The target was a bacterial integron gene cassette protein.

Target sequence: MTTDPHIHVEQKVLEAGAAMRGVITSMLGRAVDAPSVVTTGCGIEVPYAMTSTRPESVTCLPCRQHAHREYLRFADQVERLSQNPVMPIDGDAVSKIRDLAKRFS

Starting minibinder sequence: MRRLYEVYVTVIIFKKDGTVSRLEMVIFIEADREISDKELGRLVKKKVKKLLKKNLKKEDGKVKITVLFTEIYKYFLN

Co-folded model of the target and the binder:
Amino acid sequence: MTTDPHIHVEQKVLEAGAAMRGVITSMLGRAVDAPSVVTTGCGIEVPYAMTSTRPESVTCLPCRQHAHREYLRFADQVERLSQNPVMPIDGDAVSKIRDLAKRFS
Amino acid sequence: MRRLYEVYVTVIIFKKDGTVSRLEMVIFIEADREISDKELGRLVKKKVKKLLKKNLKKEDGKVKITVLFTEIYKYFLN
Repeated sequence: MTTDPHIHVEQKVLEAGAAMRGVITSMLGRAVDAPSVVTTGCGIEVPYAMTSTRPESVTCLPCRQHAHREYLRFADQVERLSQNPVMPIDGDAVSKIRDLAKRFS
Repeated sequence: MRRLYEVYVTVIIFKKDGTVSRLEMVIFIEADREISDKELGRLVKKKVKKLLKKNLKKEDGKVKITVLFTEIYKYFLN
């Protein structure tokens, strides 16, 4: 391990974590192995064990900023898509995503 | 006249701990006739929820699912 390890986020924050890999495997019939090394939000590669989906556990500041931006971008996308009358959305979906983004800030 | 709807969706999964995941999927709906956007939305949401219930692992508390349409393609079938 490096002498000053941080906890990072996976670069694809919205798809990160063992639970989502399990869903993808089950629903899509694709084997999705747990990777030993992942690309982080700050652009480096680290062992998977050095990442977290929990904002409170992430100590790498560039990763926190990356997750913050990605969730805000996603919230904006959801807000734009909510103007589609085909499928009404929960009125608090956007605010929940923005709250999560704030937890990374 | 039969229709095939190829529906691209973004599925948002809200977990009890406040974390959020995204799953992008394609849902196919076959209908005996042209159906309204509202009915298509209802059918797609029903199918997504059925698939997720079958495949979700037990969480501490319930997950909340939101489905958003991103693209829809319509085809005629003979």

All structures and effects on binding described here were computed, and none was measured in an experiment.

## Step 1: N55S

Introducing N55S into the starting design, which served as the reference, left predicted binding steady. Asn55, in the binder's first helix, lay against target Ser26 and Met27, whereas the smaller serine touched target Val23 instead. This exchange of neighbours appeared to cost little, and the reference was retained.

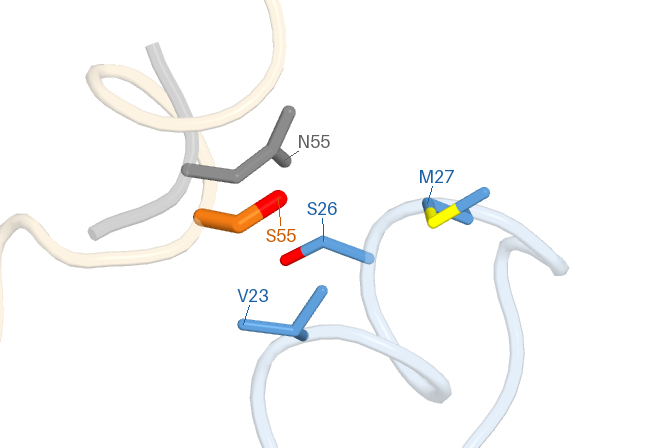
N55S near target Val23, Ser26 and Met27, with the old side chain in gray, the new one in orange and target residues in blue. The close-ups each come from a single predicted structure, whose polar contacts are dashed; only those that persist from model to model count as bonds in the text.

## Step 2: I12W

The result for I12W was much poorer predicted binding. Ile12, in the binder's first strand, made hydrophobic contact with the target's helical residues Phe74 and Val78. The tryptophan variant could not be placed reliably on the target, so its contacts were unknown; the indole was probably too large for this space. The substitution was rejected.

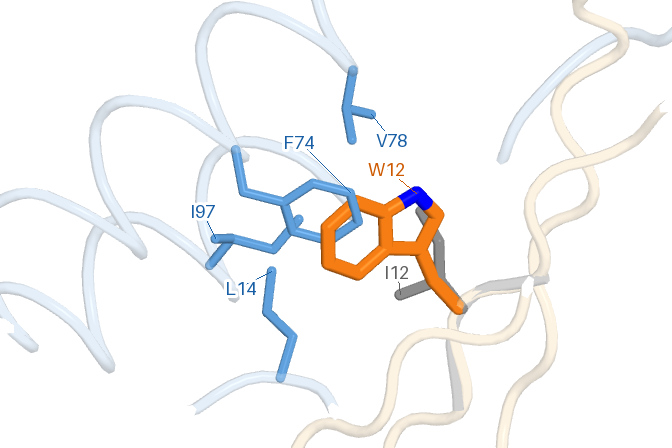
I12W near target Leu14, Phe74, Val78 and Ile97, with the variant laid onto the earlier design's pose.

## Step 3: I13L

Little effect on affinity was expected from I13L. Ile13, in the binder's first strand, touched target Met20, but leucine held no consistent contact. Binder Thr10 also left target Phe74, and salt bridges from binder Asp17 to target Arg54 and from binder Lys64 to target Asp90 disappeared. These interactions therefore seemed dispensable, and the reference stood.

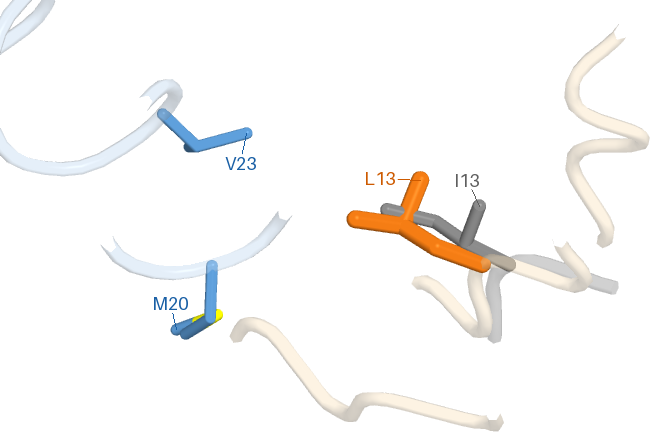
I13L beside target Met20 and Val23.

## Step 4: L68V

With L68V, modelled binding held about level. Leu68, in the binder's third strand, sat against target Val78, Leu81 and Ile89, and the shorter valine still reached the latter two. Binder Lys45 and Val67 lost touch with target Met87, as did binder Phe69 with target Val86. A smaller hydrophobic side chain apparently sufficed, but was not carried forward.

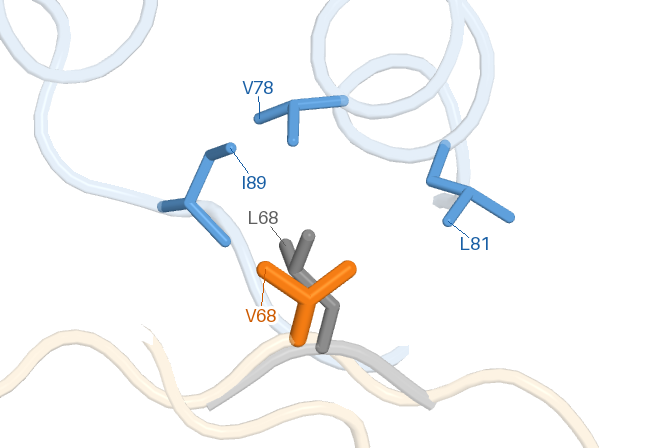
L68V among target Val78, Leu81 and Ile89.

## Step 5: R22V

R22V left predicted binding essentially unaffected. Arg22, in the binder's second strand, formed a backbone-to-backbone hydrogen bond with target Leu14, rested against target Leu14 and Phe74, and made a salt bridge with target Glu15. Valine kept only the nonpolar contacts, suggesting that these could sustain the position without the charge. The reference kept arginine.

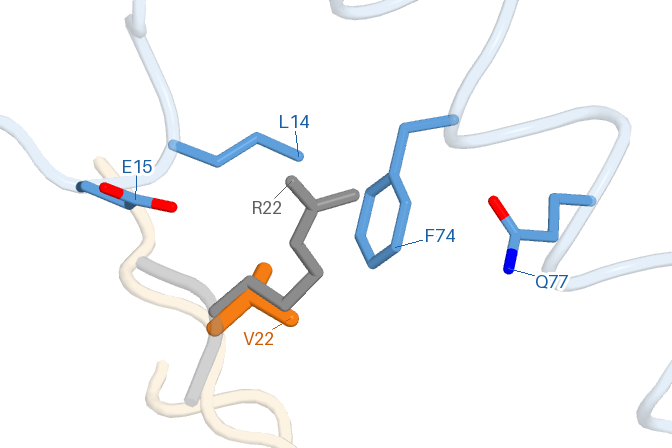
R22V near target Leu14, Glu15, Phe74 and Gln77.

## Step 6: I12F

The computed effect of I12F on affinity was strongly detrimental. Replacing the binder isoleucine that met target Phe74 and Val78 again gave no dependable bound structure. Phenylalanine and tryptophan are both hydrophobic, so their shared failure pointed to size or shape: a rigid ring probably did not fit where the compact, branched isoleucine did. Ile12 was retained.

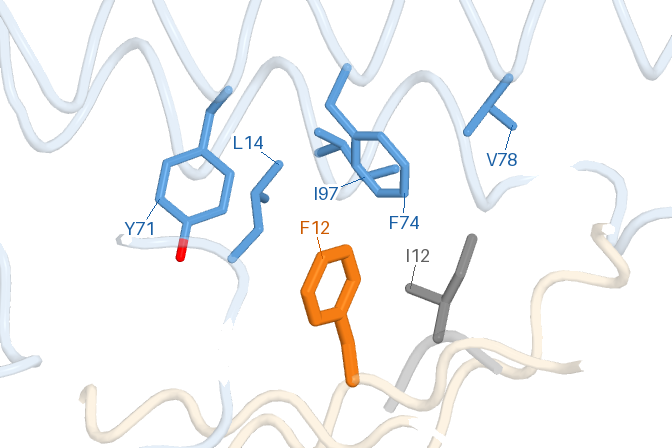
I12F among target Leu14, Tyr71, Phe74, Val78 and Ile97.

## Step 7: N55E

When N55E was introduced, predicted binding remained steady. Binder Asn55 had touched target Ser26 and Met27, while glutamate touched target Val23 and Ser26. Binder Leu23 also lost target Met27, and binder Lys45 lost target Met87. Together with N55S, this suggested that the position tolerated polar side chains of differing length and charge. The reference was unchanged.

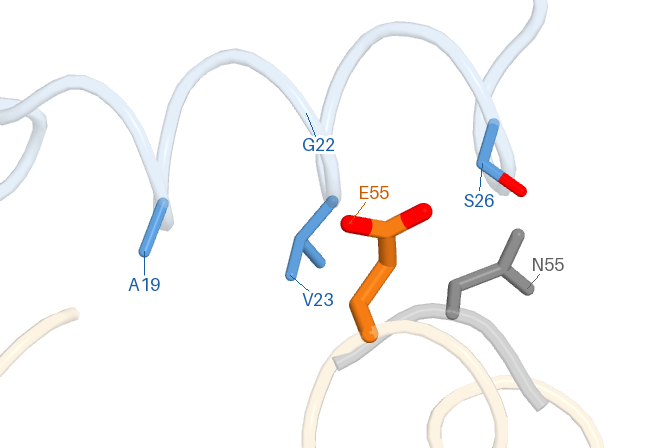
N55E near target Ala19, Gly22, Val23 and Ser26, with the old binder laid onto the new pose.

## Step 8: F14D

For F14D, the outcome was far poorer predicted binding. Phe14, in the binder's first strand, rested on a target helix at Ala93, Lys96 and Ile97. The aspartate variant yielded no trustworthy docking arrangement and was discarded. Although target Lys96 offered an opposite charge, a short carboxylate presumably could not replace the ring's broad nonpolar surface.

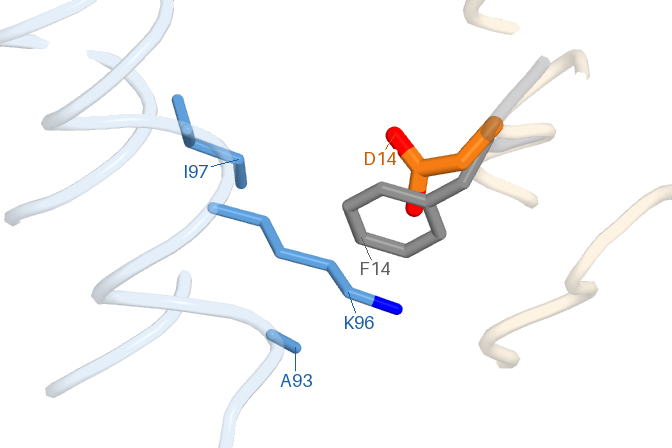
F14D near target Ala93, Lys96 and Ile97, with the variant laid onto the earlier design's pose.

## Step 9: L68D

The effect of L68D on modelled affinity was severely detrimental. Of binder Leu68's target partners, Val78, Leu81 and Ile89, aspartate kept only Leu81. The interface also lost binder Thr10's contact with target Phe74, binder Asp17's hydrogen bond to the target at Arg103, and binder Arg22's salt bridge with target Glu15. Since valine had been tolerated, the likely cause was a charge stripped of water in a hydrophobic patch. Leucine stayed.

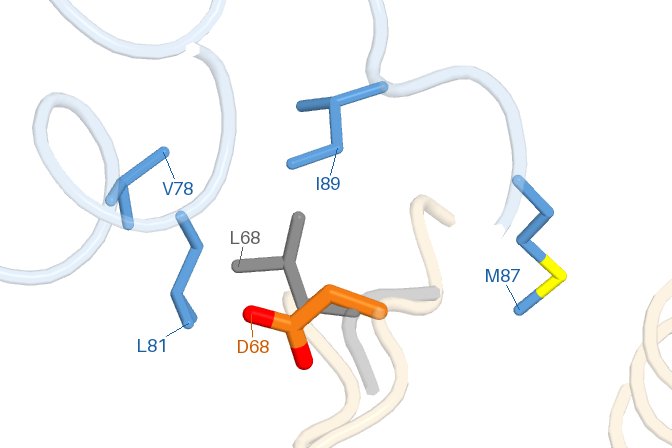
L68D among target Val78, Leu81, Met87 and Ile89.

## Step 10: R22Y

Introducing R22Y made predicted binding much looser, and it was rejected. Like binder Arg22, tyrosine made the backbone hydrogen bond with target Leu14 and touched target Leu14 and Phe74, but it lacked the salt bridge with target Glu15. Valine had lost that bridge harmlessly, so the ring's bulk was a more plausible cause. Consistent with a shifted fit, binder Thr10, Leu23 and Asp37 left target Phe74, Met27 and Val86, respectively, while binder Ile72 reached target Val86.

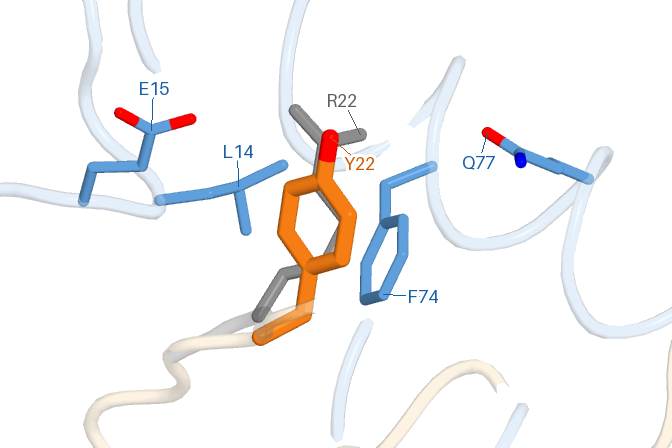
R22Y near target Leu14, Glu15, Phe74 and Gln77.

## Step 11: E59S

E59S left computed binding largely unaffected. Glu59, in a binder loop, only grazed target Ala19, and serine made no lasting contact, as suited a peripheral position. Elsewhere, binder Ile72 gained contact with target Val86, while binder Arg22 lost its salt bridge with target Glu15 and binder Val67 left target Met87. The substitution was not adopted.

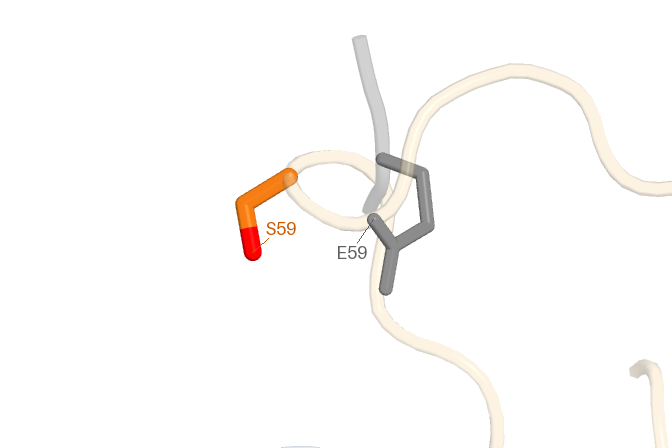
E59S, with the old binder laid onto the new pose and no target residue close enough to be drawn.

## Step 12: F69L

The predicted effect of F69L on affinity was beneficial. Phe69, in the binder's third strand, lay against Val86 and Met87 in a target loop, whereas leucine touched only Met87. The contacts alone did not explain the gain, although a smaller, more flexible hydrophobic side chain may have sat more easily against the loop. This variant became the reference.

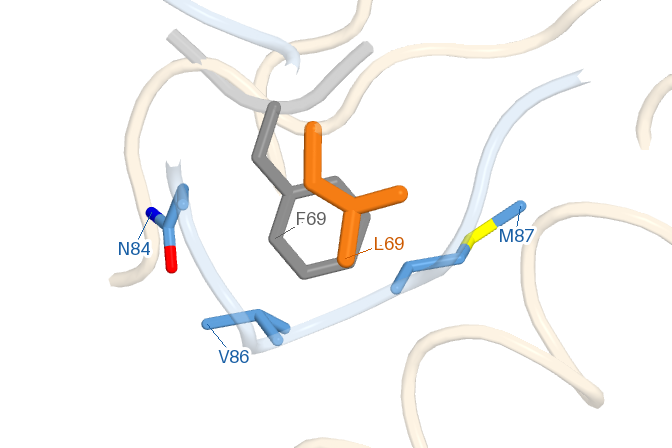
F69L beside target Asn84, Val86 and Met87.

## Step 13: K15W

Adding K15W to the F69L reference gave tighter predicted binding. Lys15, in the binder's first strand, had scarcely reached target Ala19, but tryptophan settled against both Ala19 and Met20 of that helix. The added nonpolar contact probably outweighed the losses elsewhere: binder Asp17's hydrogen bond to the target at Arg103, and the contacts of binder Leu52 and Leu56 with target Met27 and Val23, respectively. The new reference carried both substitutions.

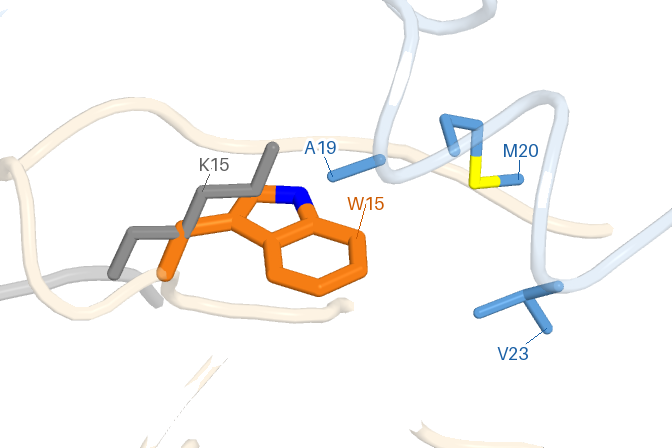
K15W beside target Ala19, Met20 and Val23.

## Step 14: G18W

In the case of G18W, predicted binding was about the same. Gly18, in the binder's second strand, made marginal contact with target Leu100 and Arg103, and tryptophan leaned on target Lys96 instead. Covering a flexible, probably exposed lysine may have offered less than covering the nonpolar helix face in the previous step. Glycine was retained.

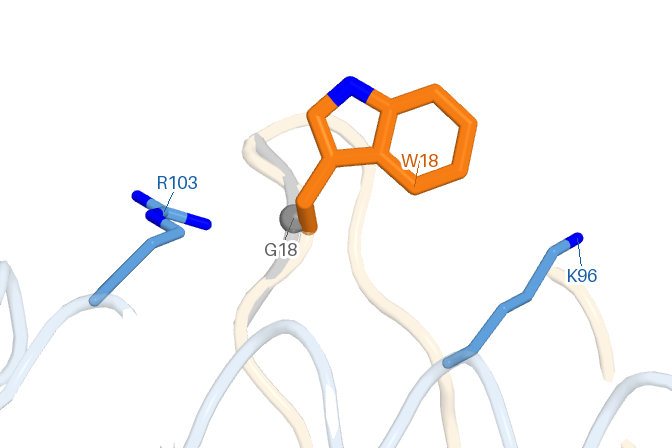
G18W near target Lys96 and Arg103.

## Step 15: R42M

No appreciable effect on affinity was expected from R42M. Arg42, in the binder's first helix, only brushed target Met87, and methionine formed no persistent contact. The position seemed too far from the target for a more hydrophobic side chain to help, and the reference stood.

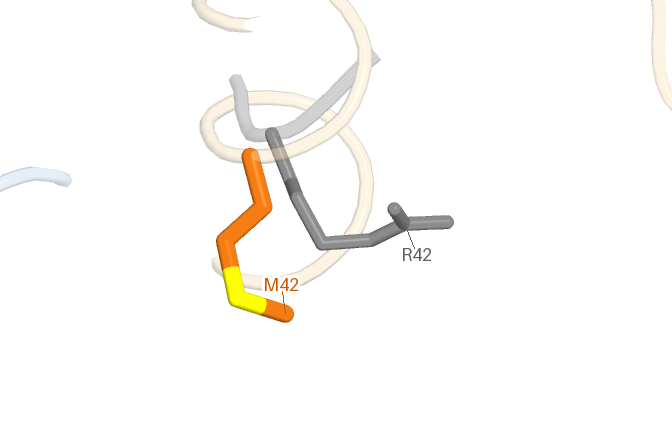
R42M, with no target residue close enough to be drawn.

## Step 16: T66V

With T66V introduced, modelled binding stayed steady. Thr66, in the binder's third strand, touched target Ile89, and the similarly shaped valine did the same. Exchanging a hydroxyl for a methyl group evidently mattered little to this contact, and threonine was kept.

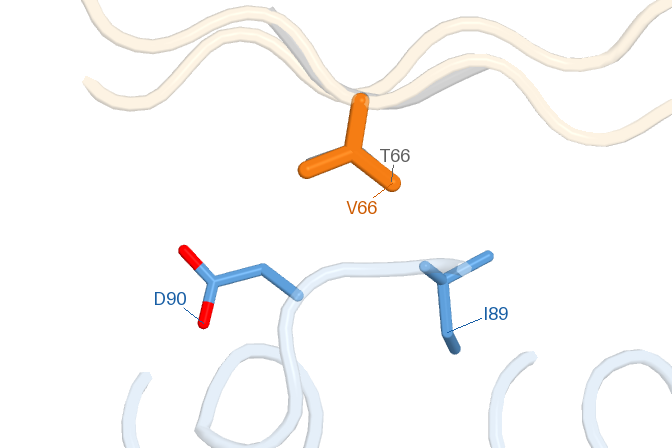
T66V beside target Ile89 and Asp90.

## Step 17: I72E

The result for I72E was improved predicted binding. Neither isoleucine nor glutamate at this binder loop position contacted the target consistently, so any benefit was probably indirect. Binder Arg22 gained a hydrogen bond to target Gln77, binder Val44 met target Met87, and binder Leu68 reached target Ser82, while binder Thr70 left target Leu81. A charge may have suited the loop better and eased a small repositioning, though the contacts did not establish this. The substitution was carried forward.

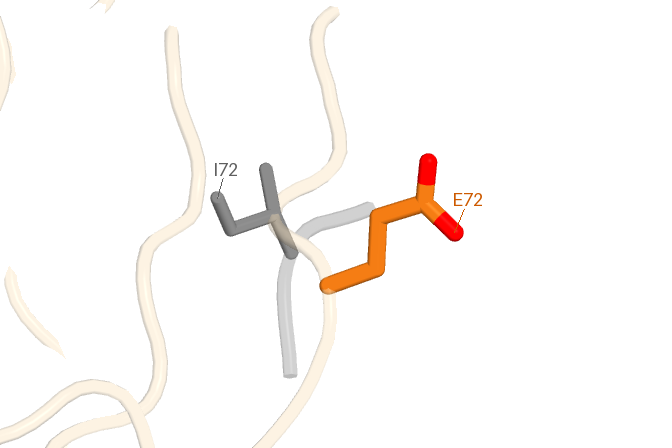
I72E, with no target residue close enough to be drawn.

## The final design and the target's preferences

The best design combined F69L, K15W and I72E, had a confidently modelled interface, and was predicted to bind far better than the starting design.

Final sequence: MRRLYEVYVTVIIFWKDGTVSRLEMVIFIEADREISDKELGRLVKKKVKKLLKKNLKKEDGKVKITVLLTEEYKYFLN

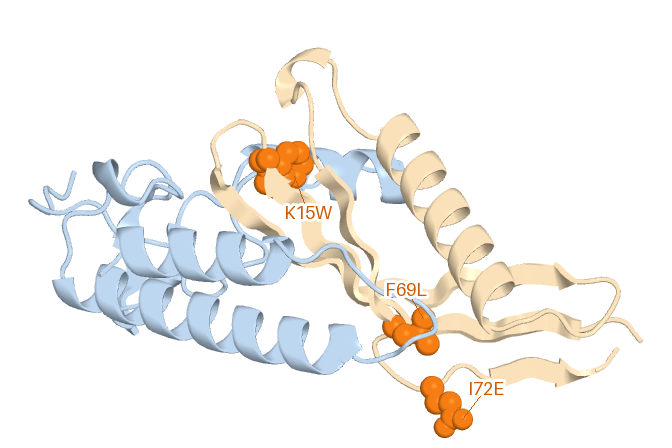
The final complex, with the target in pale blue, the binder in pale orange and the side chains that differ from the start as orange spheres.

The predictions favored a binder whose strands presented hydrophobic side chains, each sized to its part of the target. Binder position 12 called for a compact residue such as isoleucine against target Phe74 and Val78. Position 14 was well served by phenylalanine against target Ala93, Lys96 and Ile97, and position 68 by leucine or valine against target Leu81 and Ile89. Leucine was preferred to phenylalanine at binder position 69, where it finally contacted target Asn84, Val86 and Met87. A large ring was favored at binder position 15, where tryptophan covered target Ala19, Met20 and, in the final model, Val23.

Binder position 22 accepted arginine or valine beside target Leu14 and Phe74, with the salt bridge to target Glu15 apparently optional. Glutamate was favored over isoleucine at binder position 72, outside direct contact, while the substitutions tried at binder positions 13, 18, 42, 55, 59 and 66 made little predicted difference. The predictions argued most strongly against aromatic rings at binder positions 12 and 22, and against aspartate in place of the hydrophobic anchors at 14 and 68.